A tryptophan set in a helix marks this site on bacterial NADH-quinone oxidoreductase subunit C, a surface that also takes in strands bearing charged side chains and loops rich in hydrophobic ones. The binder is a helical minibinder of 78 residues, and each candidate is compared with the incumbent, the best design up to that point. All structures and binding outcomes here are computed predictions, not measurements.

Target sequence: MGKLTNEDLVKKISEKYSDQVTLLGEPFGLLTFETGRDQITDLLTWLKNDTSTQFIYLTDITAIHYPELPKPIGVIYHLHSLVNNVRVRIKVFLEDADVHIPTASNIWNGANWMERETYDLFGVIFDGHPDLRRILNVDDMTAFPMRKEFPLEDPNRVDKKDYFFGR

Starting binder sequence: SMKEEVIRQLRIAFKNHKKVGEKMVSALEEAKDDNELYETLIELRVSHIKAGEKYPKEDFKRIKITFIKLIRLFERNQ

Folding the sequences together gives this model.
Amino acid sequence: MGKLTNEDLVKKISEKYSDQVTLLGEPFGLLTFETGRDQITDLLTWLKNDTSTQFIYLTDITAIHYPELPKPIGVIYHLHSLVNNVRVRIKVFLEDADVHIPTASNIWNGANWMERETYDLFGVIFDGHPDLRRILNVDDMTAFPMRKEFPLEDPNRVDKKDYFFGR
Amino acid sequence: SMKEEVIRQLRIAFKNHKKVGEKMVSALEEAKDDNELYETLIELRVSHIKAGEKYPKEDFKRIKITFIKLIRLFERNQ
């Protein structure tokens, strides 16, 4: 019960999900998997609630825009199992024509605000989120300017925003 | 280095809230490698956003965007 290695976690996930959850690697030592939007709710629920995993702590939900990929919007979940002393990152890639993914707000309460932020900045729509519809129009006057700071797919822009002062 | 650039950018983002900014910089300076730097950056972002109601909206937005840009530097190299 104390600790799981990344290798142990790979085995557990592979045994339960086979090729429905695919290992991407360990960038920066952080074990990373890919799955589809139809699998993400089951995977996250199991990672949180199963006695062998217990990823009670949702560290972050965010997104990355990969304009060169056929599914260019990557939604990223960072999880931590304190009991097992292991972290994991889960990525789901979405088409730009269909940027929908189920909400995790029924799994972790903290997902509520993280998903609102991700919607504000990247346009990801979290289906079933209790409060997504009005936050942008009331509290976030800068939704459009924030998208401009994160787009990478505008070929007409001289792109100075992706070179963080050092580049 | 990545650490130096992360610290420099967070100091700029927290220019109006220097005490809080320097606490975050201290945590980042303790990181021994880029893995620890990345993990610390993510945890600091979440902690800051939960506390952010106390900042003027313009400051909160600038700080939030800075965190996201810095995290993207790590995420794009994967």
């Amino acid at each position: 019960m104390g600790k799981l290695t990344n290798e142990d976690l790979v085995k557990k996930i592979s045994e339960k999900y086979s090729d429905q959850v695919t290992l991407l690697g360990e960038p920066f030592g952080l074990l990373t998997f890919e799955t589809g939007r139809d699998q993400i709710t089951d995977l996250l629920t199991w990672l949180k609630n199963d006695t062998s995993t217990q990823f009670i702590y949702l560290t972050d939900i965010t997104a990355i825009h990969y304009p060169e990929l056929p599914k260019p919007i990557g939604v990223i979940y960072h999880l931590h199992s304190l009991v097992n002393n292991v972290r994991v990152r889960i990525k789901v890639f979405l088409e730009d024509a269909d940027v929908h993914i189920p909400t995790a707000s029924n799994i972790w309460n903290g997902a509520n605000w993280m998903e609102r932020e991700t919607y504000d900045l990247f346009g990801v729509i979290f289906d079933g989120h209790p409060d997504l519809r009005r936050i942008l129009n009331v509290d976030d006057m800068t939704a459009f300017p924030m998208r401009k700071e994160f787009p990478l797919e505008d070929p007409n822009r001289v792109d100075k925003k992706d070179y963080f002062f050092g580049r | 280095s990545m650490k130096e650039e992360v610290i420099r950018q967070l100091r700029i983002a927290f220019k109006n809230h220097k005490k809080v900014g320097e606490k975050m910089v201290s945590a980042l300076e303790e990181a021994k490698d880029d893995n620890e730097l990345y993990e610390t950056l993510i945890e600091l972002r979440v902690s800051h956003i939960k506390a952010g109601e106390k900042y003027p909206k313009e400051d909160f937005k600038r700080i939030k965007i800075t965190f996201i840009k810095l995290i993207r530097l790590f995420e794009r190299n994967q």

The first candidate, Ile68Val in binder helix 4, has lower predicted affinity than the start. The isoleucine rests against target Phe150, whereas the valine variant cannot be placed reliably. The shorter side chain may fill this hydrophobic spot less well, though there are no dependable contacts to confirm it.

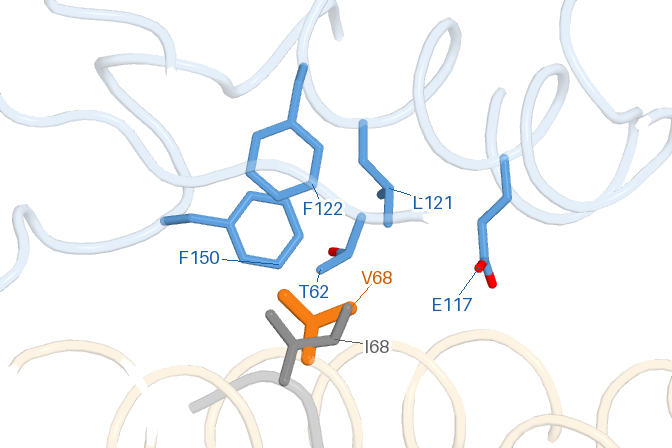
Ile68Val, with the old side chain in gray, the new one in orange, and target residues including Leu121, Phe122 and Phe150 in blue. In every panel, a dashed line is a polar contact in that particular model; the text follows the consensus of the predictions, so the two can differ.

Ile49Arg, in helix 3, brings a large predicted gain and becomes the incumbent. Isoleucine meets only target Trp113; arginine keeps that contact and adds salt bridges to target Asp60 and Glu117 as the binder shifts. Its long aliphatic stem and charged tip plausibly suit a place where an aromatic ring adjoins carboxylates.

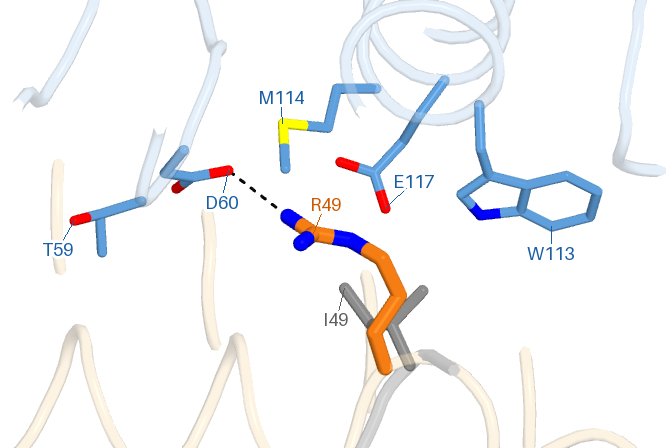
Ile49Arg with target Asp60, Trp113, Met114 and Glu117.

Lys69Arg leaves predicted affinity about the same and is not kept. In the incumbent, this helix 4 lysine pairs with target Glu153, while arginine lies against target Met146 instead. The exchange of a salt bridge for packing appears roughly even.

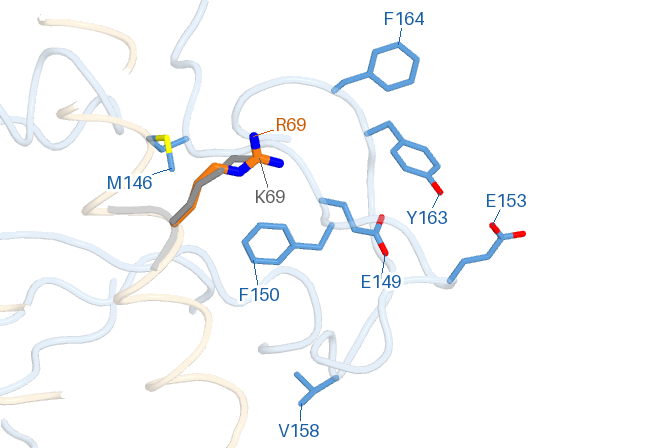
Lys69Arg with target Met146, Phe150 and Glu153.

With Arg72Asn, predicted affinity is much higher, and the swap is carried forward. The helix 4 arginine contacts target Ile64 and Phe150 and forms a salt bridge with Glu149. Asparagine stays against Ile64 and hydrogen-bonds to the target backbone at Ala63 and His65. The binder moves, and its Arg49 and Arg76 lose salt bridges to target Glu117 and Glu68, respectively. A short amide matched to the strand backbone seems to outweigh those ion pairs.

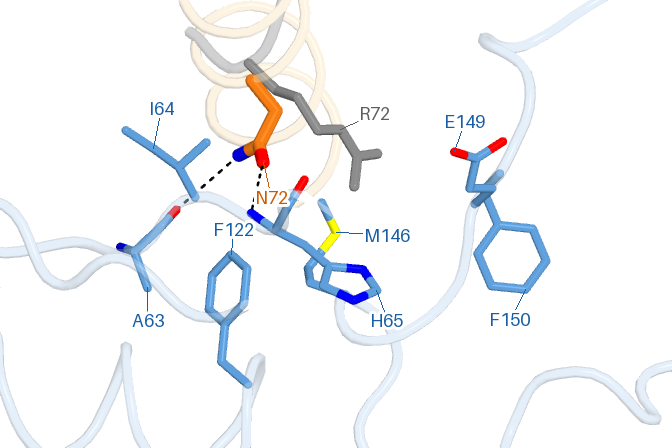
Arg72Asn with target Ala63, Ile64, His65 and Glu149.

Arg45Met, in helix 3, causes a large predicted loss. Arginine bridges target Asp60 and Glu117, but methionine merely leans on Asp60 in a shifted pose. It offers length without charge, probably leaving these acids poorly compensated.

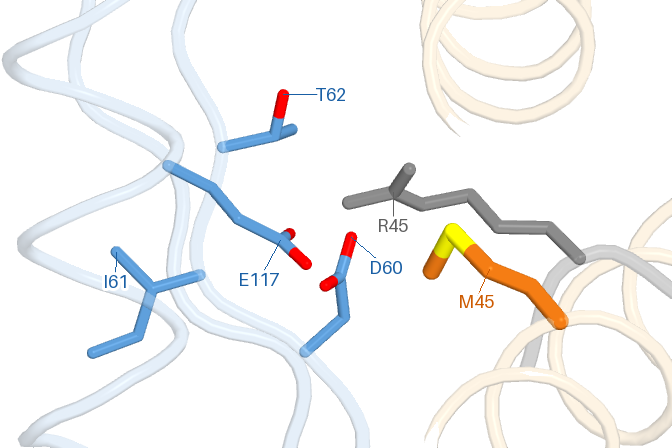
Arg45Met with target Asp60, Thr62 and Glu117.

Predicted affinity is much lower for Tyr38Trp. From helix 3, tyrosine sits among target Phe28, Leu30 and His78 and hydrogen-bonds to Arg89. Tryptophan touches Leu30 and Arg89 but gives up the hydrogen bond and the other ring contacts, and the binder shifts. The bulkier ring, lacking a hydroxyl, appears to fit less well.

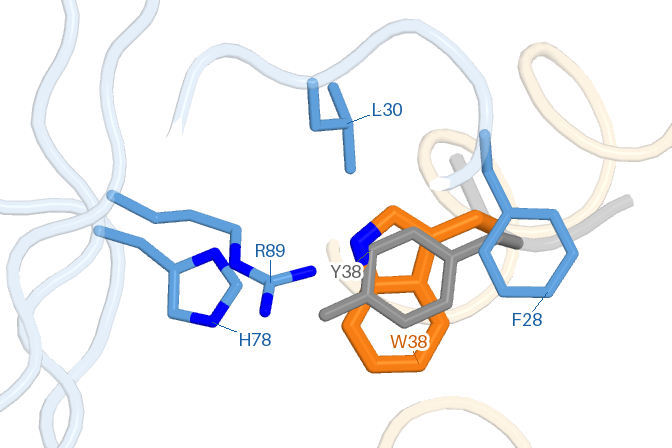
Tyr38Trp with target Phe28, Leu30, His78 and Arg89.

Glu53Trp makes no appreciable difference to predicted affinity, so the incumbent stands. This helix 3 glutamate only grazes target Trp113, and although the pose moves, the new tryptophan finds no lasting partner.

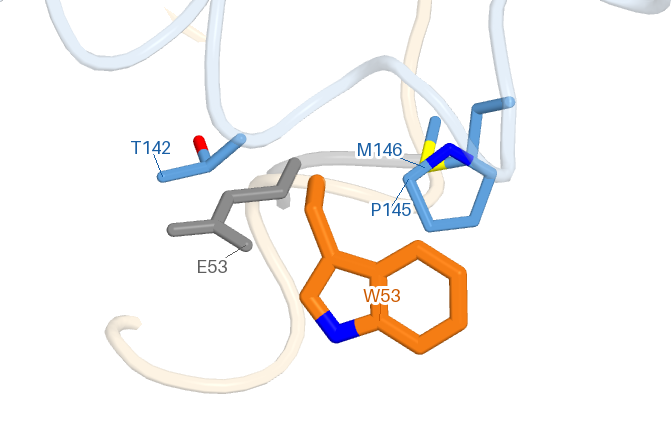
Glu53Trp, with the old binder overlaid on the new pose, and target Thr142, Pro145 and Met146.

A large predicted loss follows Arg45Leu. The salt bridges to target Asp60 and Glu117 disappear, leucine scarcely reaches Asp60, and in the shifted pose binder Tyr38 loses its hydrogen bond to target Arg89. As with methionine, a hydrophobic side chain seems unable to replace the charge.

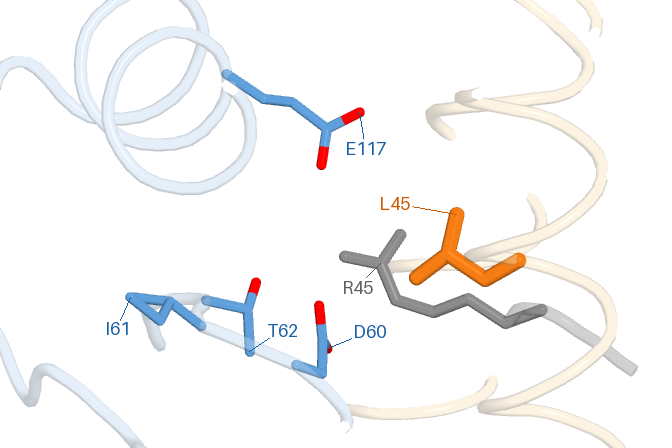
Arg45Leu with target Asp60, Thr62 and Glu117.

Tyr38Gln lowers predicted affinity. The tyrosine's contacts with target Phe28, Leu30, His78 and Arg89 are gone, and the binder docks differently, with glutamine only brushing target residues such as Ile64, Phe122 and Met146. Taken with the tryptophan result, this suggests that the site prefers a ring of tyrosine's size with a polar tip.

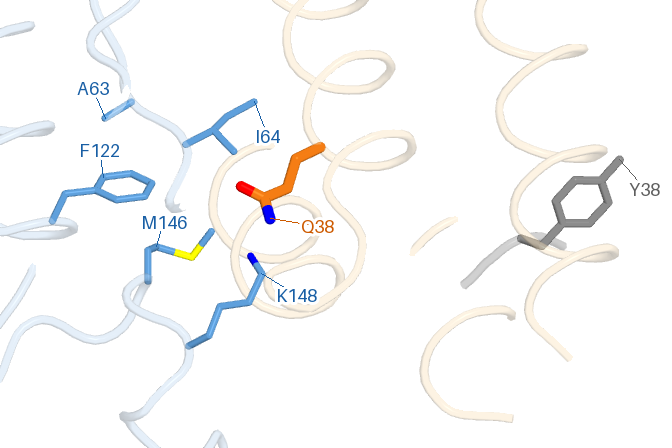
Tyr38Gln, with the old binder overlaid on the new pose, and target Ile64, Phe122 and Met146.

Gln78Ile, at the binder's C terminus, gives much lower predicted affinity. Both side chains lie against target Pro27 and Phe28, so the contacts do not explain the difference.

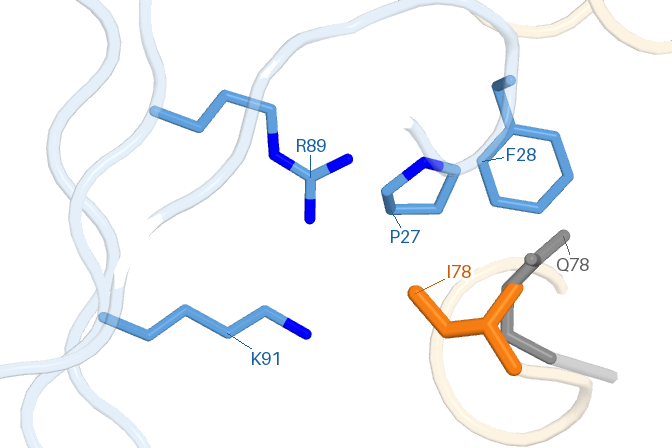
Gln78Ile with target Pro27, Phe28, Arg89 and Lys91.

The double swap Val46Leu/Leu73Phe produces a large predicted loss. In helix 3, leucine meets target Thr59 just as valine does. In helix 4, phenylalanine reaches target Phe165, where leucine has no stable contact. The added bulk may be hard to accommodate, but the contacts show no clear cause, and neither swap can be blamed alone.

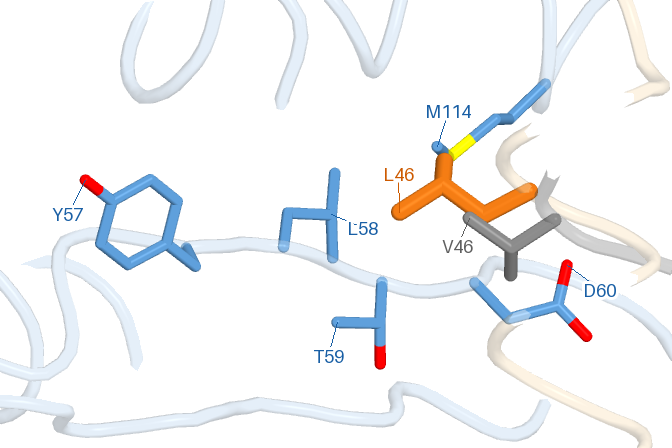
Val46Leu with target Thr59, Asp60 and Met114.

For Ile12Tyr/Arg49Gln, predicted affinity is lower. Binder position 12, in helix 1, has no persistent target contact with either residue. The incumbent's Arg49 pairs with target Asp60 and lies along Trp113 and Met114, whereas glutamine keeps Trp113 and hydrogen-bonds to target Glu117. The missing charge is a likely cause, although the swaps are not tested separately.

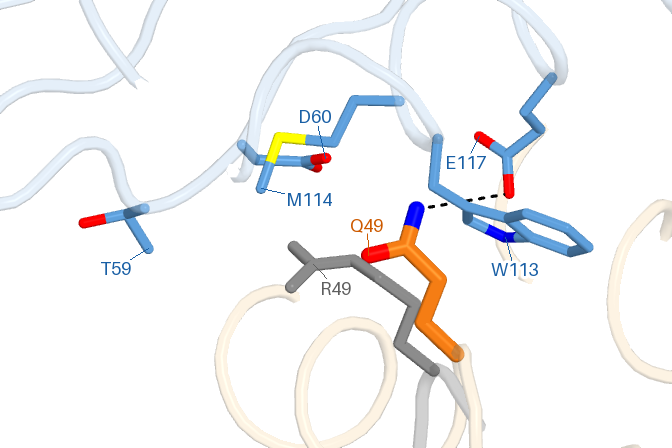
Arg49Gln with target Asp60, Trp113, Met114 and Glu117.

Arg49Leu on its own yields a large predicted loss. Leucine forfeits the salt bridge to target Asp60 and the packing against Trp113 and Met114, making only a glancing contact with Glu117. Like the original isoleucine, it is nonpolar and shorter than arginine, which apparently suits this acidic patch poorly.

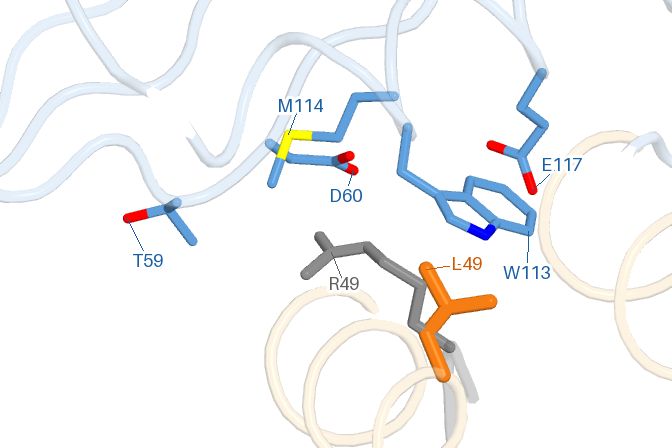
Arg49Leu with target Asp60, Trp113, Met114 and Glu117.

Predicted affinity is essentially unchanged by Lys64Gln, which is set aside. The helix 4 lysine forms a salt bridge with target Glu117 and touches Leu121 and Leu136; glutamine just skims Glu117 and Leu136. New contacts elsewhere may compensate, including a hydrogen bond from binder Arg8 to the backbone of target Glu153.

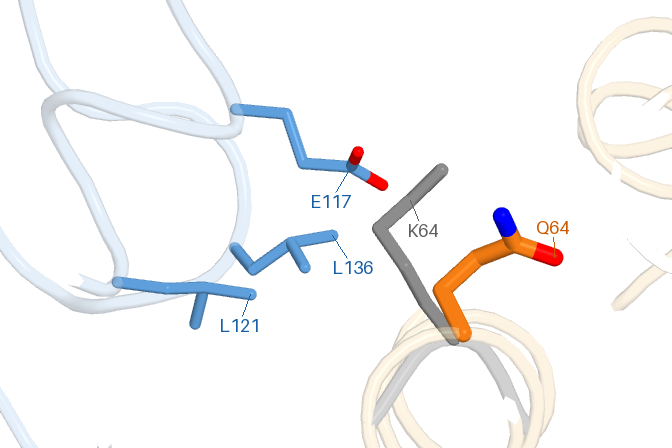
Lys64Gln with target Glu117, Leu121 and Leu136.

Lys61Asn/Phe74Met gives a predicted gain, and both helix 4 swaps join the incumbent. Each position keeps its partner, target Leu136 for residue 61 and target Phe28 for residue 74. The binder resettles, so that its Arg45 adds packing against target Asp60 and its Arg76 forms a salt bridge with target Glu149. The benefit may come from this adjustment, and it cannot be assigned to either swap.

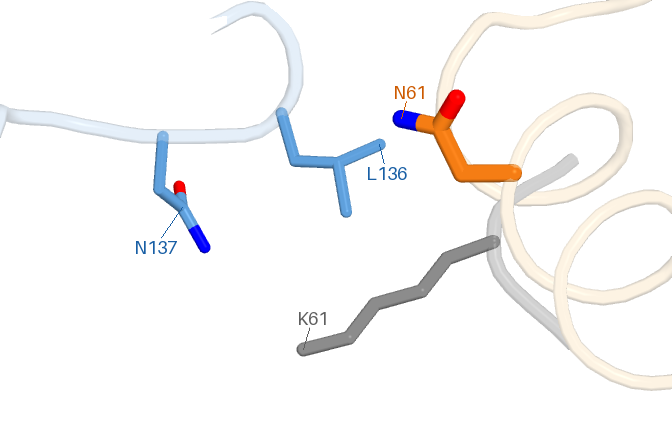
Lys61Asn with target Leu136 and Asn137.

Glu5Gln, in helix 1, is neutral for predicted affinity and is not adopted. Either side chain makes only marginal contact with target Leu152. The salt bridge between binder Arg76 and target Glu149 lapses without evident cost.

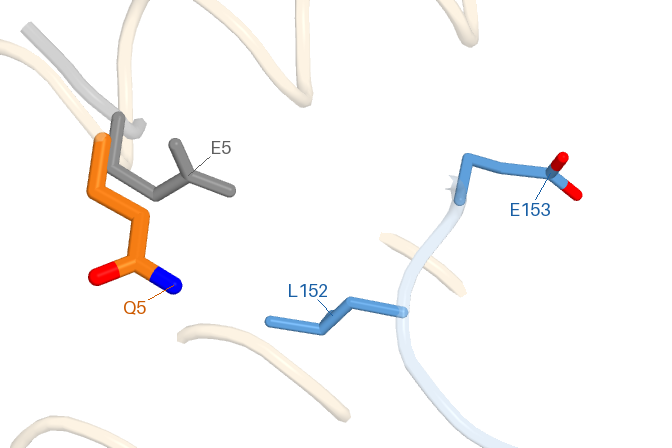
Glu5Gln with target Leu152 and Glu153.

With Lys57Ala, predicted affinity holds level and the incumbent stays. This helix 4 lysine hardly reaches target Ile135, and alanine makes no consistent contact, so there seems little to lose. Binder Arg76 again parts from target Glu149.

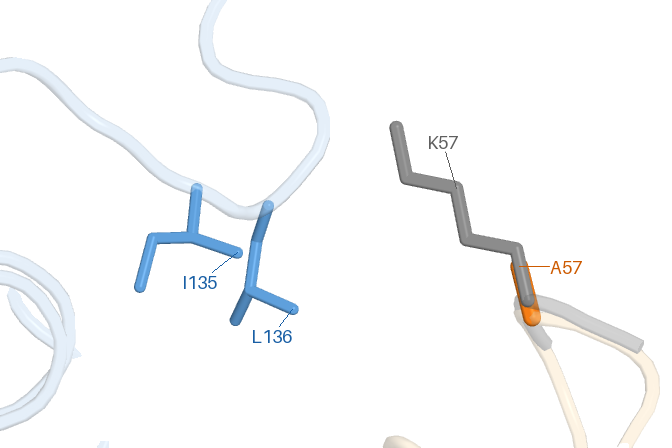
Lys57Ala with target Ile135 and Leu136.

Lys64Arg brings neither a predicted gain nor a loss and is not retained. Arginine reproduces the lysine's packing and salt bridge with target Glu117, as might be expected of a conservative swap, although binder Ile68 loses touch with target Met146.

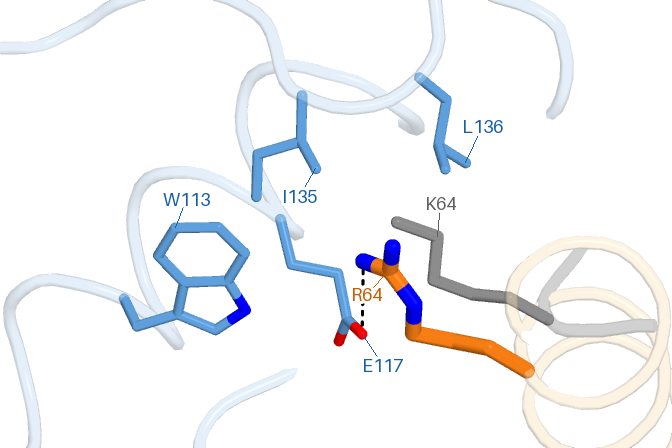
Lys64Arg with target Trp113, Glu117 and Leu136.

The best design overall is Ile49Arg/Lys61Asn/Arg72Asn/Phe74Met, with much higher predicted affinity than the start and a confidently modelled interface.

Its sequence is: SMKEEVIRQLRIAFKNHKKVGEKMVSALEEAKDDNELYETLIELRVSHRKAGEKYPKEDFNRIKITFIKLINLMERNQ

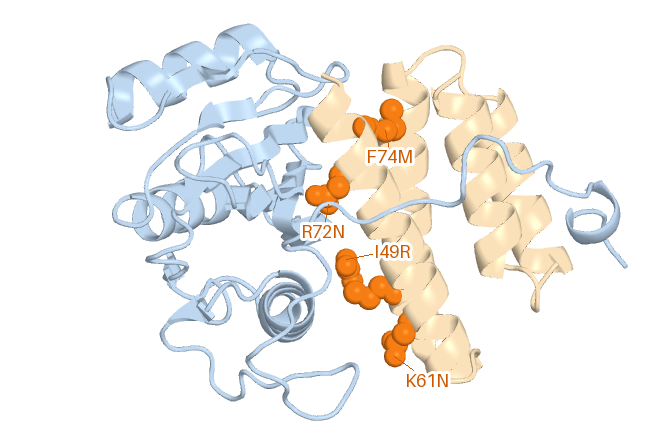
The final complex, with the target in pale blue, the binder in pale orange and the side chains that differ from the start as orange spheres.

The predictions favor a binder that engages this target mainly through helices 3 and 4. On helix 3, they favor arginine at both 45 and 49, facing the acidic patch of target Asp60 and Glu117, with Arg49 also lying along target Trp113 and Met114. Position 38 is best served by tyrosine, which fits among target Phe28, Leu30 and His78 while hydrogen-bonding to Arg89. On helix 4, they favor a short amide, asparagine, at 72 to meet the target backbone at Ala63 and His65. They also prefer isoleucine to valine at 68, which in the final design rests against target Leu121, Phe122 and Met146. Binder Asn61 and Met74 are supported only as a pair.

The predictions disfavor uncharged replacements at binder positions 45 and 49, particularly hydrophobic ones, along with tryptophan or glutamine at 38, isoleucine in place of Gln78, and the combined enlargement of 46 and 73. The swaps tried at 5, 53, 57, 64 and 69 change predicted affinity little, even when a salt bridge is lost, so positive charge appears to count most where it can reach target Asp60.